Mutational analysis of a minibinder against a Planctomycetaceae carboxypeptidase regulatory-like domain-containing protein

The binder covered a surface made mostly of loops, with a small contribution from strands, on a carboxypeptidase regulatory-like domain-containing protein from Planctomycetaceae. This surface combined charged side chains with a patch of alanine, proline and tyrosine.

Target sequence: MRQLSFLMLLNILLITGCSKGGSDAPALTSVSGVVMSKGKPMPGVNLEFRPEKSGAPSYATTNETGEFVLSYSDGREGAVPGSHTVKMIESFAPTSADGGDSPPPARPPGPPKEKTMKIEVKEDTTSMELSFD

Starting binder, 74 residues: SELYKLMMNFPQGYEHLTEGEKERTAEKIRRVARQHGMSPRDAERFLRKVEEYPVEEAKRFFLRLWRRFARAQQ

In the starting model, the binder's first helix placed Asn9 and Gln12 against target Tyr59, and His16 against target Arg50, Ala56 and Pro57. The following loop and second helix met target Asp24, Ala25, Ala56, Asp74 and Arg76. All structures and outcomes were computed, with each ranking taken from a prediction of the interface and none from an experiment.

Every mutation was made in the binder, and target residues are identified as such throughout. Each variant was built on and compared with the baseline, the best design up to that point.

(1) Thr25 to Tyr ranked worse. The threonine, in the second helix, had rested against target Asp74, whereas the tyrosine variant could not be placed on the target with confidence. The aromatic ring was probably too large for the space beside this target loop.

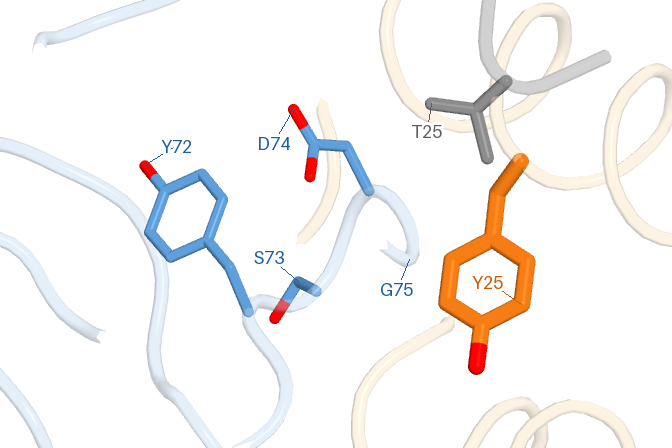
Thr25 to Tyr, with the old side chain in gray, the new one in orange, and target Tyr72, Ser73, Asp74 and Gly75 in blue. Each close-up shows one of several predicted models, with close polar atoms joined by dashes; the text counts only contacts that most of the models share.

(2) Glu23 to Tyr left the ranking essentially unchanged. Neither side chain at this second-helix position made a persistent contact with the target. Binder Leu17 gained a contact with target Tyr72, but without evident benefit, and the mutation was not kept.

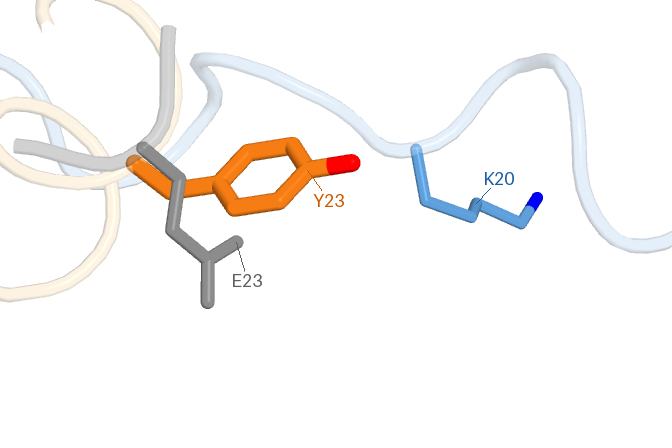
Glu23 to Tyr, shown with target Lys20.

(3) Glu23 to Val ranked level with the baseline and was set aside. Valine, like glutamate, had no regular partner on the target. With acidic, aromatic and branched side chains all faring alike, the position appeared to matter little to the interface.

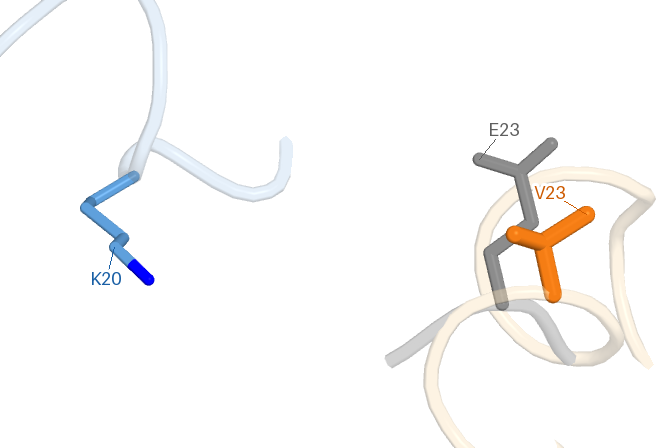
Glu23 to Val, shown with target Lys20.

(4) Glu2 to Arg with His16 to Tyr ranked better, and this variant became the baseline. Both sites lay in the first helix, where position 2 had no lasting target contact before or after. Tyr16 preserved the histidine's hydrogen bond to target Arg50 and its contacts with target Ala56 and Pro57, and it additionally lay against that arginine. The larger ring was the likelier source of the gain, although neither mutation was tested alone.

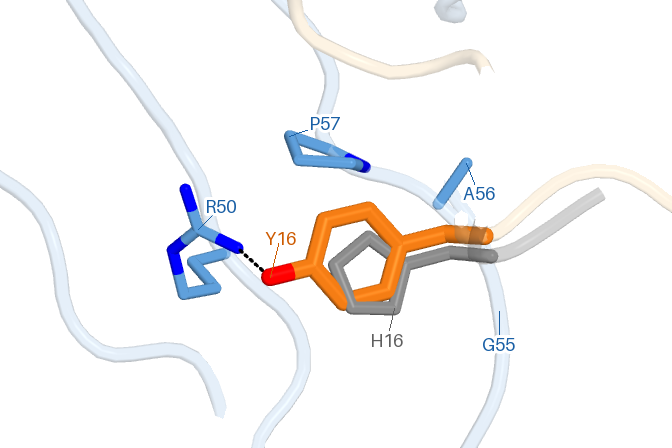
His16 to Tyr, shown with target Arg50, Gly55, Ala56 and Pro57.

(5) Arg34 to Ala made no appreciable difference to the ranking and was not retained. Neither residue at this second-helix site engaged the target, which probably explained why a long, charged side chain could be removed without cost.

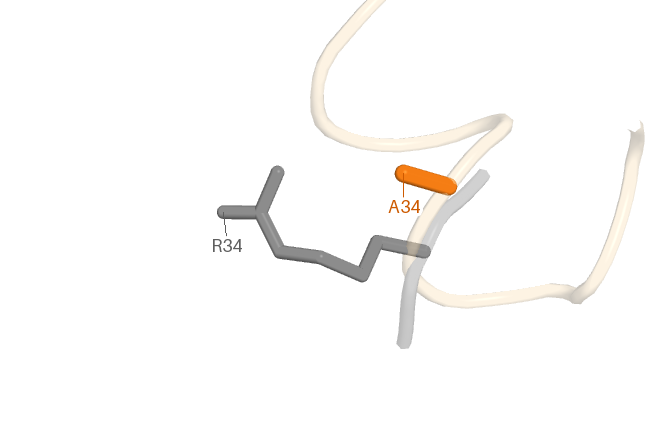
Arg34 to Ala, with no target residue near enough to be drawn.

(6) Leu17 to Asn with Arg24 to Lys ranked far worse. In the baseline, Leu17 in the loop lay against target Ala56 and Ser73, and Arg24 in the second helix formed a salt bridge with target Asp24. The variant yielded no reliable model of the complex. Asparagine removed nonpolar surface, while lysine kept the charge but lacked arginine's broad hydrogen-bonding group; either could have been responsible.

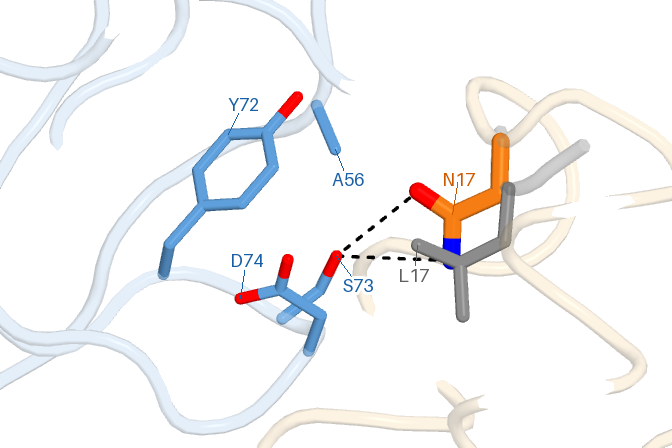
Leu17 to Asn, shown with target Ala56, Tyr72, Ser73 and Asp74.

(7) The variant combining Phe10 to Asn and Leu17 to Tyr ranked much worse. Phe10, in the first helix, had only grazed target Ser73, which Leu17 also contacted, and after mutation the binder's position was uncertain. Tyrosine may have crowded the leucine's site, or losing the phenylalanine may have unsettled the helix, but the two effects could not be separated.

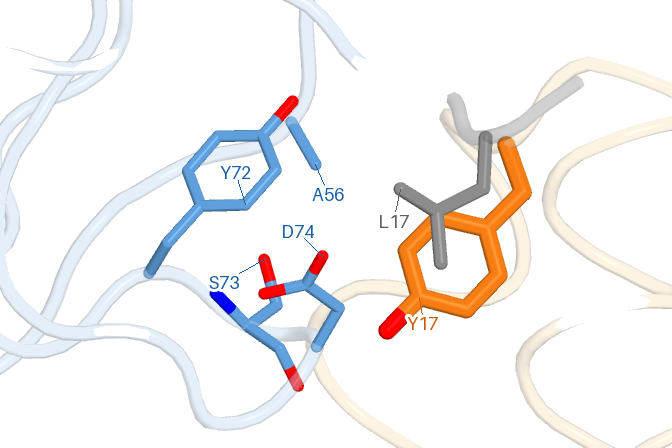
Leu17 to Tyr, shown with target Ala56, Tyr72, Ser73 and Asp74.

(8) Gly13 to Glu ranked far below the baseline. This first-helix glycine had been in light contact with target Ala56, Pro57, Tyr59 and Ser73, and no dependable arrangement was found with glutamate. The helix probably approached the target too closely here to accommodate a long, charged side chain. Sparse contacts therefore did not necessarily mark a position as free to change.

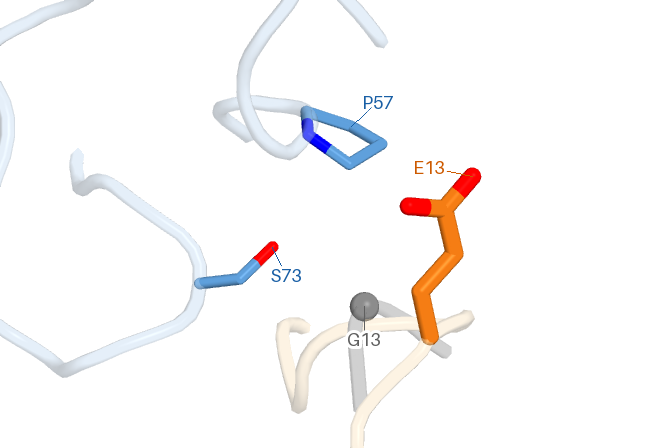
Gly13 to Glu, with the variant overlaid on the earlier design's pose beside target Pro57 and Ser73.

(9) With Gln35 to Glu, the ranking stayed about the same, and the baseline stood. This second-helix position had no stable target contact in either form, so the added negative charge was presumably too remote to matter.

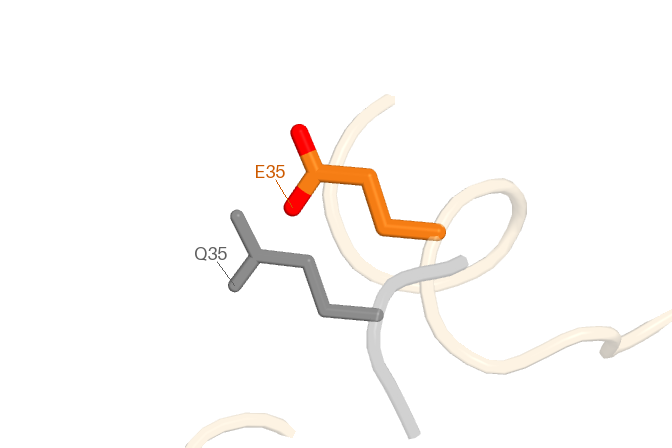
Gln35 to Glu, with no target residue within drawing range.

(10) Leu6 to Phe together with Glu21 to Gly ranked far worse. Leu6, in the first helix, had brushed target Asp74 and Gly75. Glu21, in the second, had touched target Ala25 and formed a salt bridge with target Arg76, despite lying near the like charge of target Asp74. The variant could not be confidently positioned. Glycine removed those side-chain interactions and may have loosened the helix, though the bulkier phenylalanine could also have contributed.

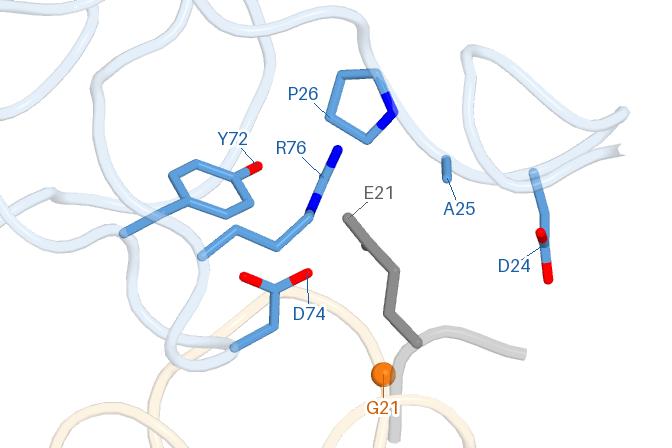
Glu21 to Gly, overlaid on the earlier design's pose with target Ala25, Asp74, Arg76 and their neighbours.

(11) Pairing Tyr4 to Asn with Glu21 to Ile gave a much worse ranking. Tyr4, in the first helix, had no consistent target contact, while isoleucine could not replace the salt bridge from Glu21 to target Arg76. The predicted complex was again unreliable. This cast further suspicion on losing Glu21, although an effect of Tyr4 on the binder's fold remained possible.

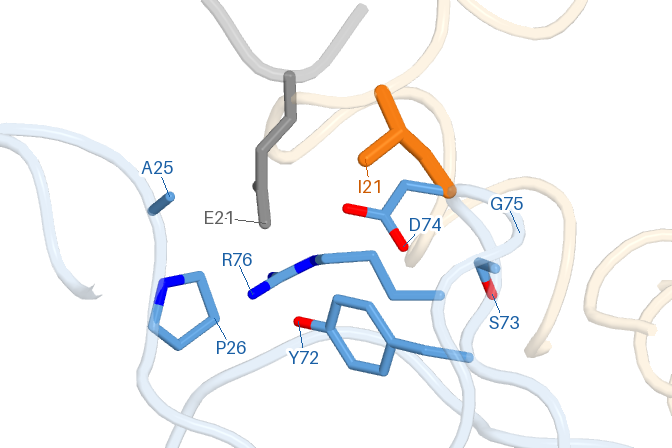
Glu21 to Ile, overlaid on the earlier design's pose with target Ala25, Pro26 and Tyr72 through Arg76.

(12) Arg24 to Leu ranked far worse. Leucine could not reproduce the arginine's salt bridge with target Asp24, and the binder no longer had a well-defined place on the target. As a single mutation, it suggested that a shorter, nonpolar side chain was poorly suited to this acidic site.

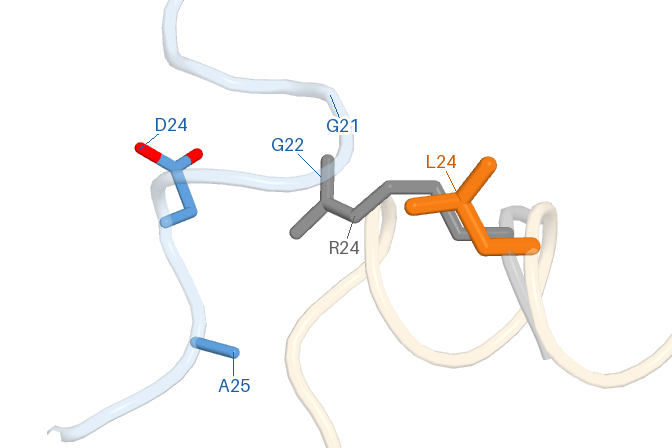
Arg24 to Leu, shown with target Gly21, Gly22, Asp24 and Ala25.

(13) Pro11 to Leu ranked far better and was carried into the baseline. Neither residue made a sustained target contact, but their first-helix neighbours gained interactions. Binder Asn9 now hydrogen-bonded to the backbone of target Ser71 and lay against target Ser73, while binder Phe10 formed a backbone-to-backbone hydrogen bond with target Ser73. Proline lacks an amide hydrogen and restricts the backbone, so replacing it plausibly let this segment settle against the target loop.

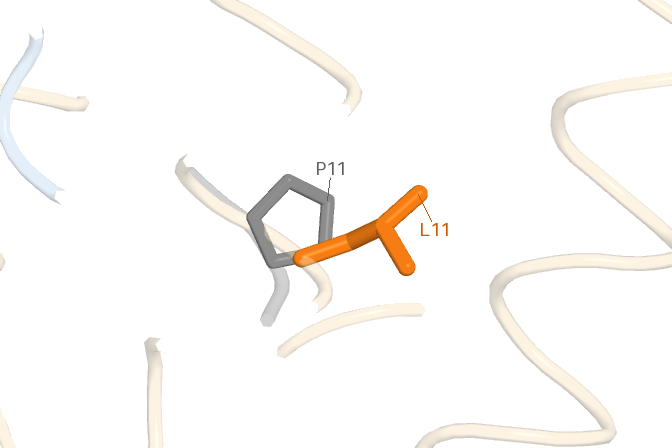
Pro11 to Leu, with no target residue close enough to appear.

(14) Arg24 to Asn ranked worse than the new baseline. Besides its salt bridge with target Asp24, the arginine had by now been lying against target Gly21 and hydrogen-bonding to its backbone. Asparagine, shorter and neutral, held none of these contacts. Binder Thr18 gained packing against target Asp24, but binder Asn9 lost its contacts with target Ser71 and Ser73, suggesting that the disturbance spread across the interface.

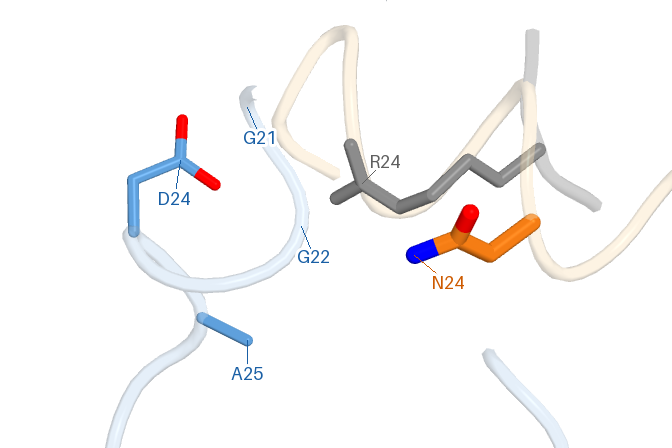
Arg24 to Asn, shown with target Gly21, Gly22, Asp24 and Ala25.

(15) For Leu17 to Gln, the ranking was far worse. Glutamine still met target Ser73 but no longer target Ala56, and the backbone hydrogen bond between binder Phe10 and target Ser73 disappeared. Leucine's branched, nonpolar tip seemed to suit the alanine's methyl group and to help seat the adjacent helix, consistent with the earlier paired mutations at this position.

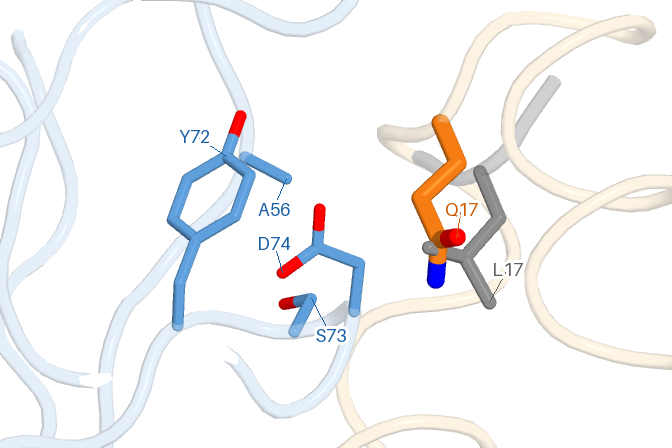
Leu17 to Gln, shown with target Ala56, Tyr72, Ser73 and Asp74.

(16) Arg24 to Gln ranked worse. Glutamine made only a glancing contact with target Lys20, in place of the arginine's interactions with target Gly21 and Asp24. The hydrogen bonds from binder Asn9 and Phe10 to the backbone of target Ser71 and Ser73 were also lost. Polarity alone apparently could not substitute for arginine's charge and reach.

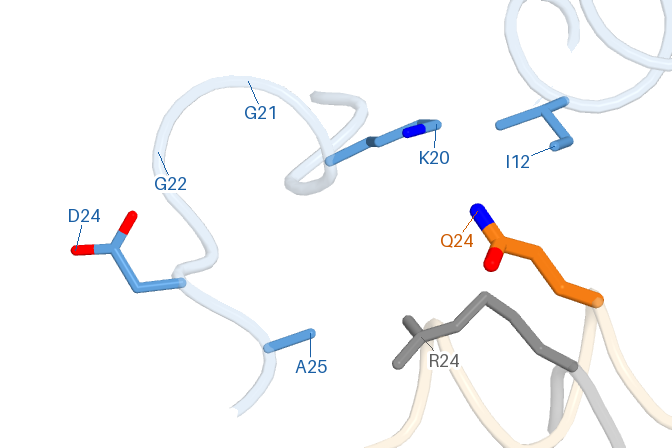
Arg24 to Gln, shown with target Ile12, Lys20, Gly21, Gly22, Asp24 and Ala25.

(17) Gln12 to Met with Glu21 to Leu ranked much worse. Gln12 had lain against target Tyr59 and shared a backbone hydrogen bond with it, while Glu21 in this baseline merely sat near target Asp74. The binder adopted a different pose, with Met12 against target Phe92 and Pro108, and Leu21 against target Asn46 and Tyr59. The added nonpolar surface may have favored this other arrangement, and any relief of charge repulsion did not compensate. Neither mutation could be singled out.

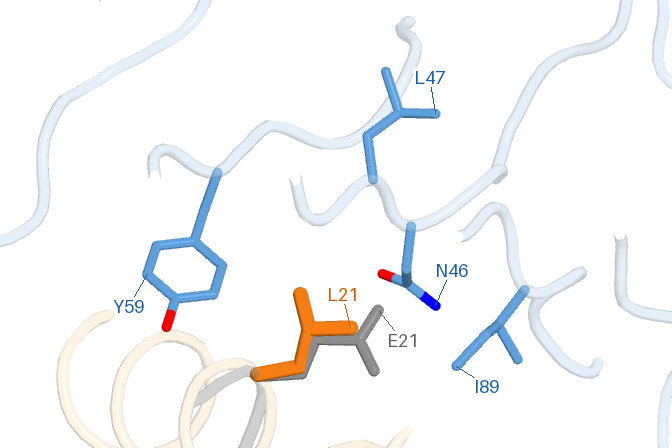
Glu21 to Leu, with the old binder overlaid on the new pose beside target Asn46, Leu47, Tyr59 and Ile89.

(18) Asn9 to Val combined with Gly13 to Gln ranked far worse. Asn9 had contacted target Tyr59 and Ser73 and hydrogen-bonded to the backbone of target Ser71, with Gly13 lying close to the same patch. No trustworthy placement emerged for the variant. Valine's side chain could not form a hydrogen bond, and glutamine may have crowded position 13 as inferred for glutamate, but their shares in the loss were unresolved.

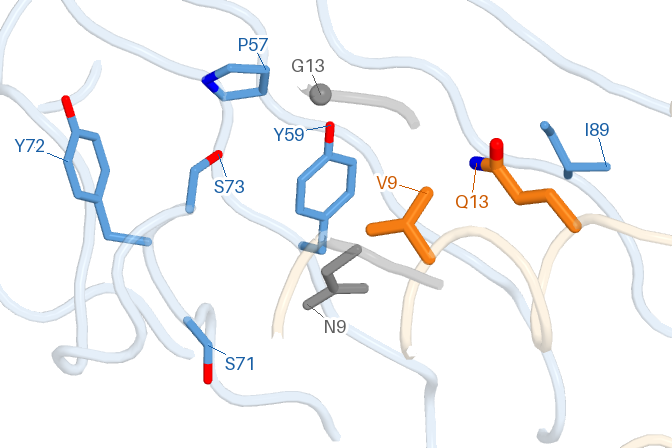
Asn9 to Val and Gly13 to Gln, shown with target Pro57, Tyr59, Ser71 through Ser73, and Ile89.

(19) Tyr16 to Phe ranked on a par with the baseline, which kept its tyrosine. Phenylalanine gave up the hydrogen bond to target Arg50 but still lay against target Arg50, Ala56 and Pro57. The ring's packing thus appeared to matter more than the hydroxyl group.

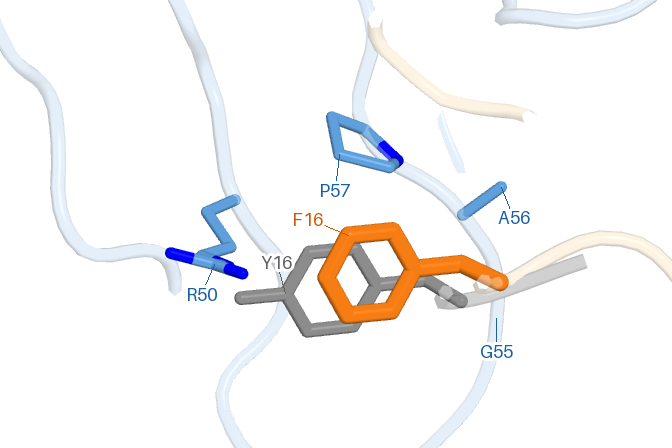
Tyr16 to Phe, shown with target Arg50, Gly55, Ala56 and Pro57.

The best design overall was variant 13, which carried Glu2 to Arg, Pro11 to Leu and His16 to Tyr. It ranked far better than the starting binder, and its interface was predicted with confidence.

Final sequence: SRLYKLMMNFLQGYEYLTEGEKERTAEKIRRVARQHGMSPRDAERFLRKVEEYPVEEAKRFFLRLWRRFARAQQ

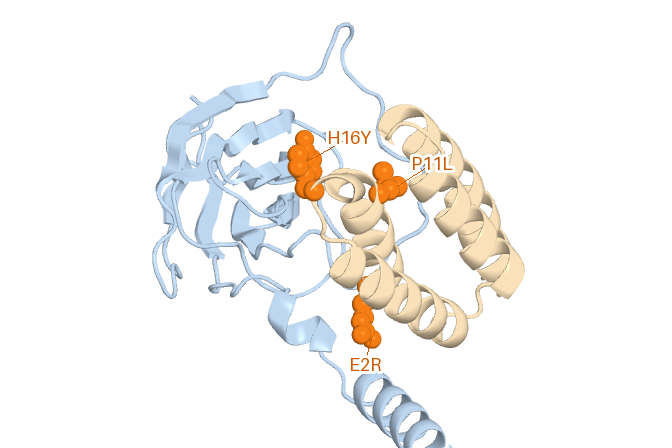
The final complex, with the target in pale blue, the binder in pale orange, and side chains that differ from the start as orange spheres.

Taken together, the predictions favored a first helix seated closely against target Tyr59 and the target loop from Ser71 to Ser73. In the binder, this meant glycine at position 13, leucine over proline at 11, tyrosine or phenylalanine at 16, and leucine at 17 against target Ala56. Arginine at 24, paired with target Asp24, ranked above every replacement tried. Binder Asn9, Phe10, Gln12 and Glu21 also seemed worth preserving, although each was changed only alongside another residue. Untested hydrogen bonds from binder Thr18, Lys28 and Gln74 to target Asp24, Asp74 and Asp101, respectively, completed the interface.

The predictions disfavored large side chains at binder positions 13 and 25, a polar residue at 17, and a neutral one at 24. The substitutions tried at positions 23, 34 and 35, which lay outside the interface, made little difference.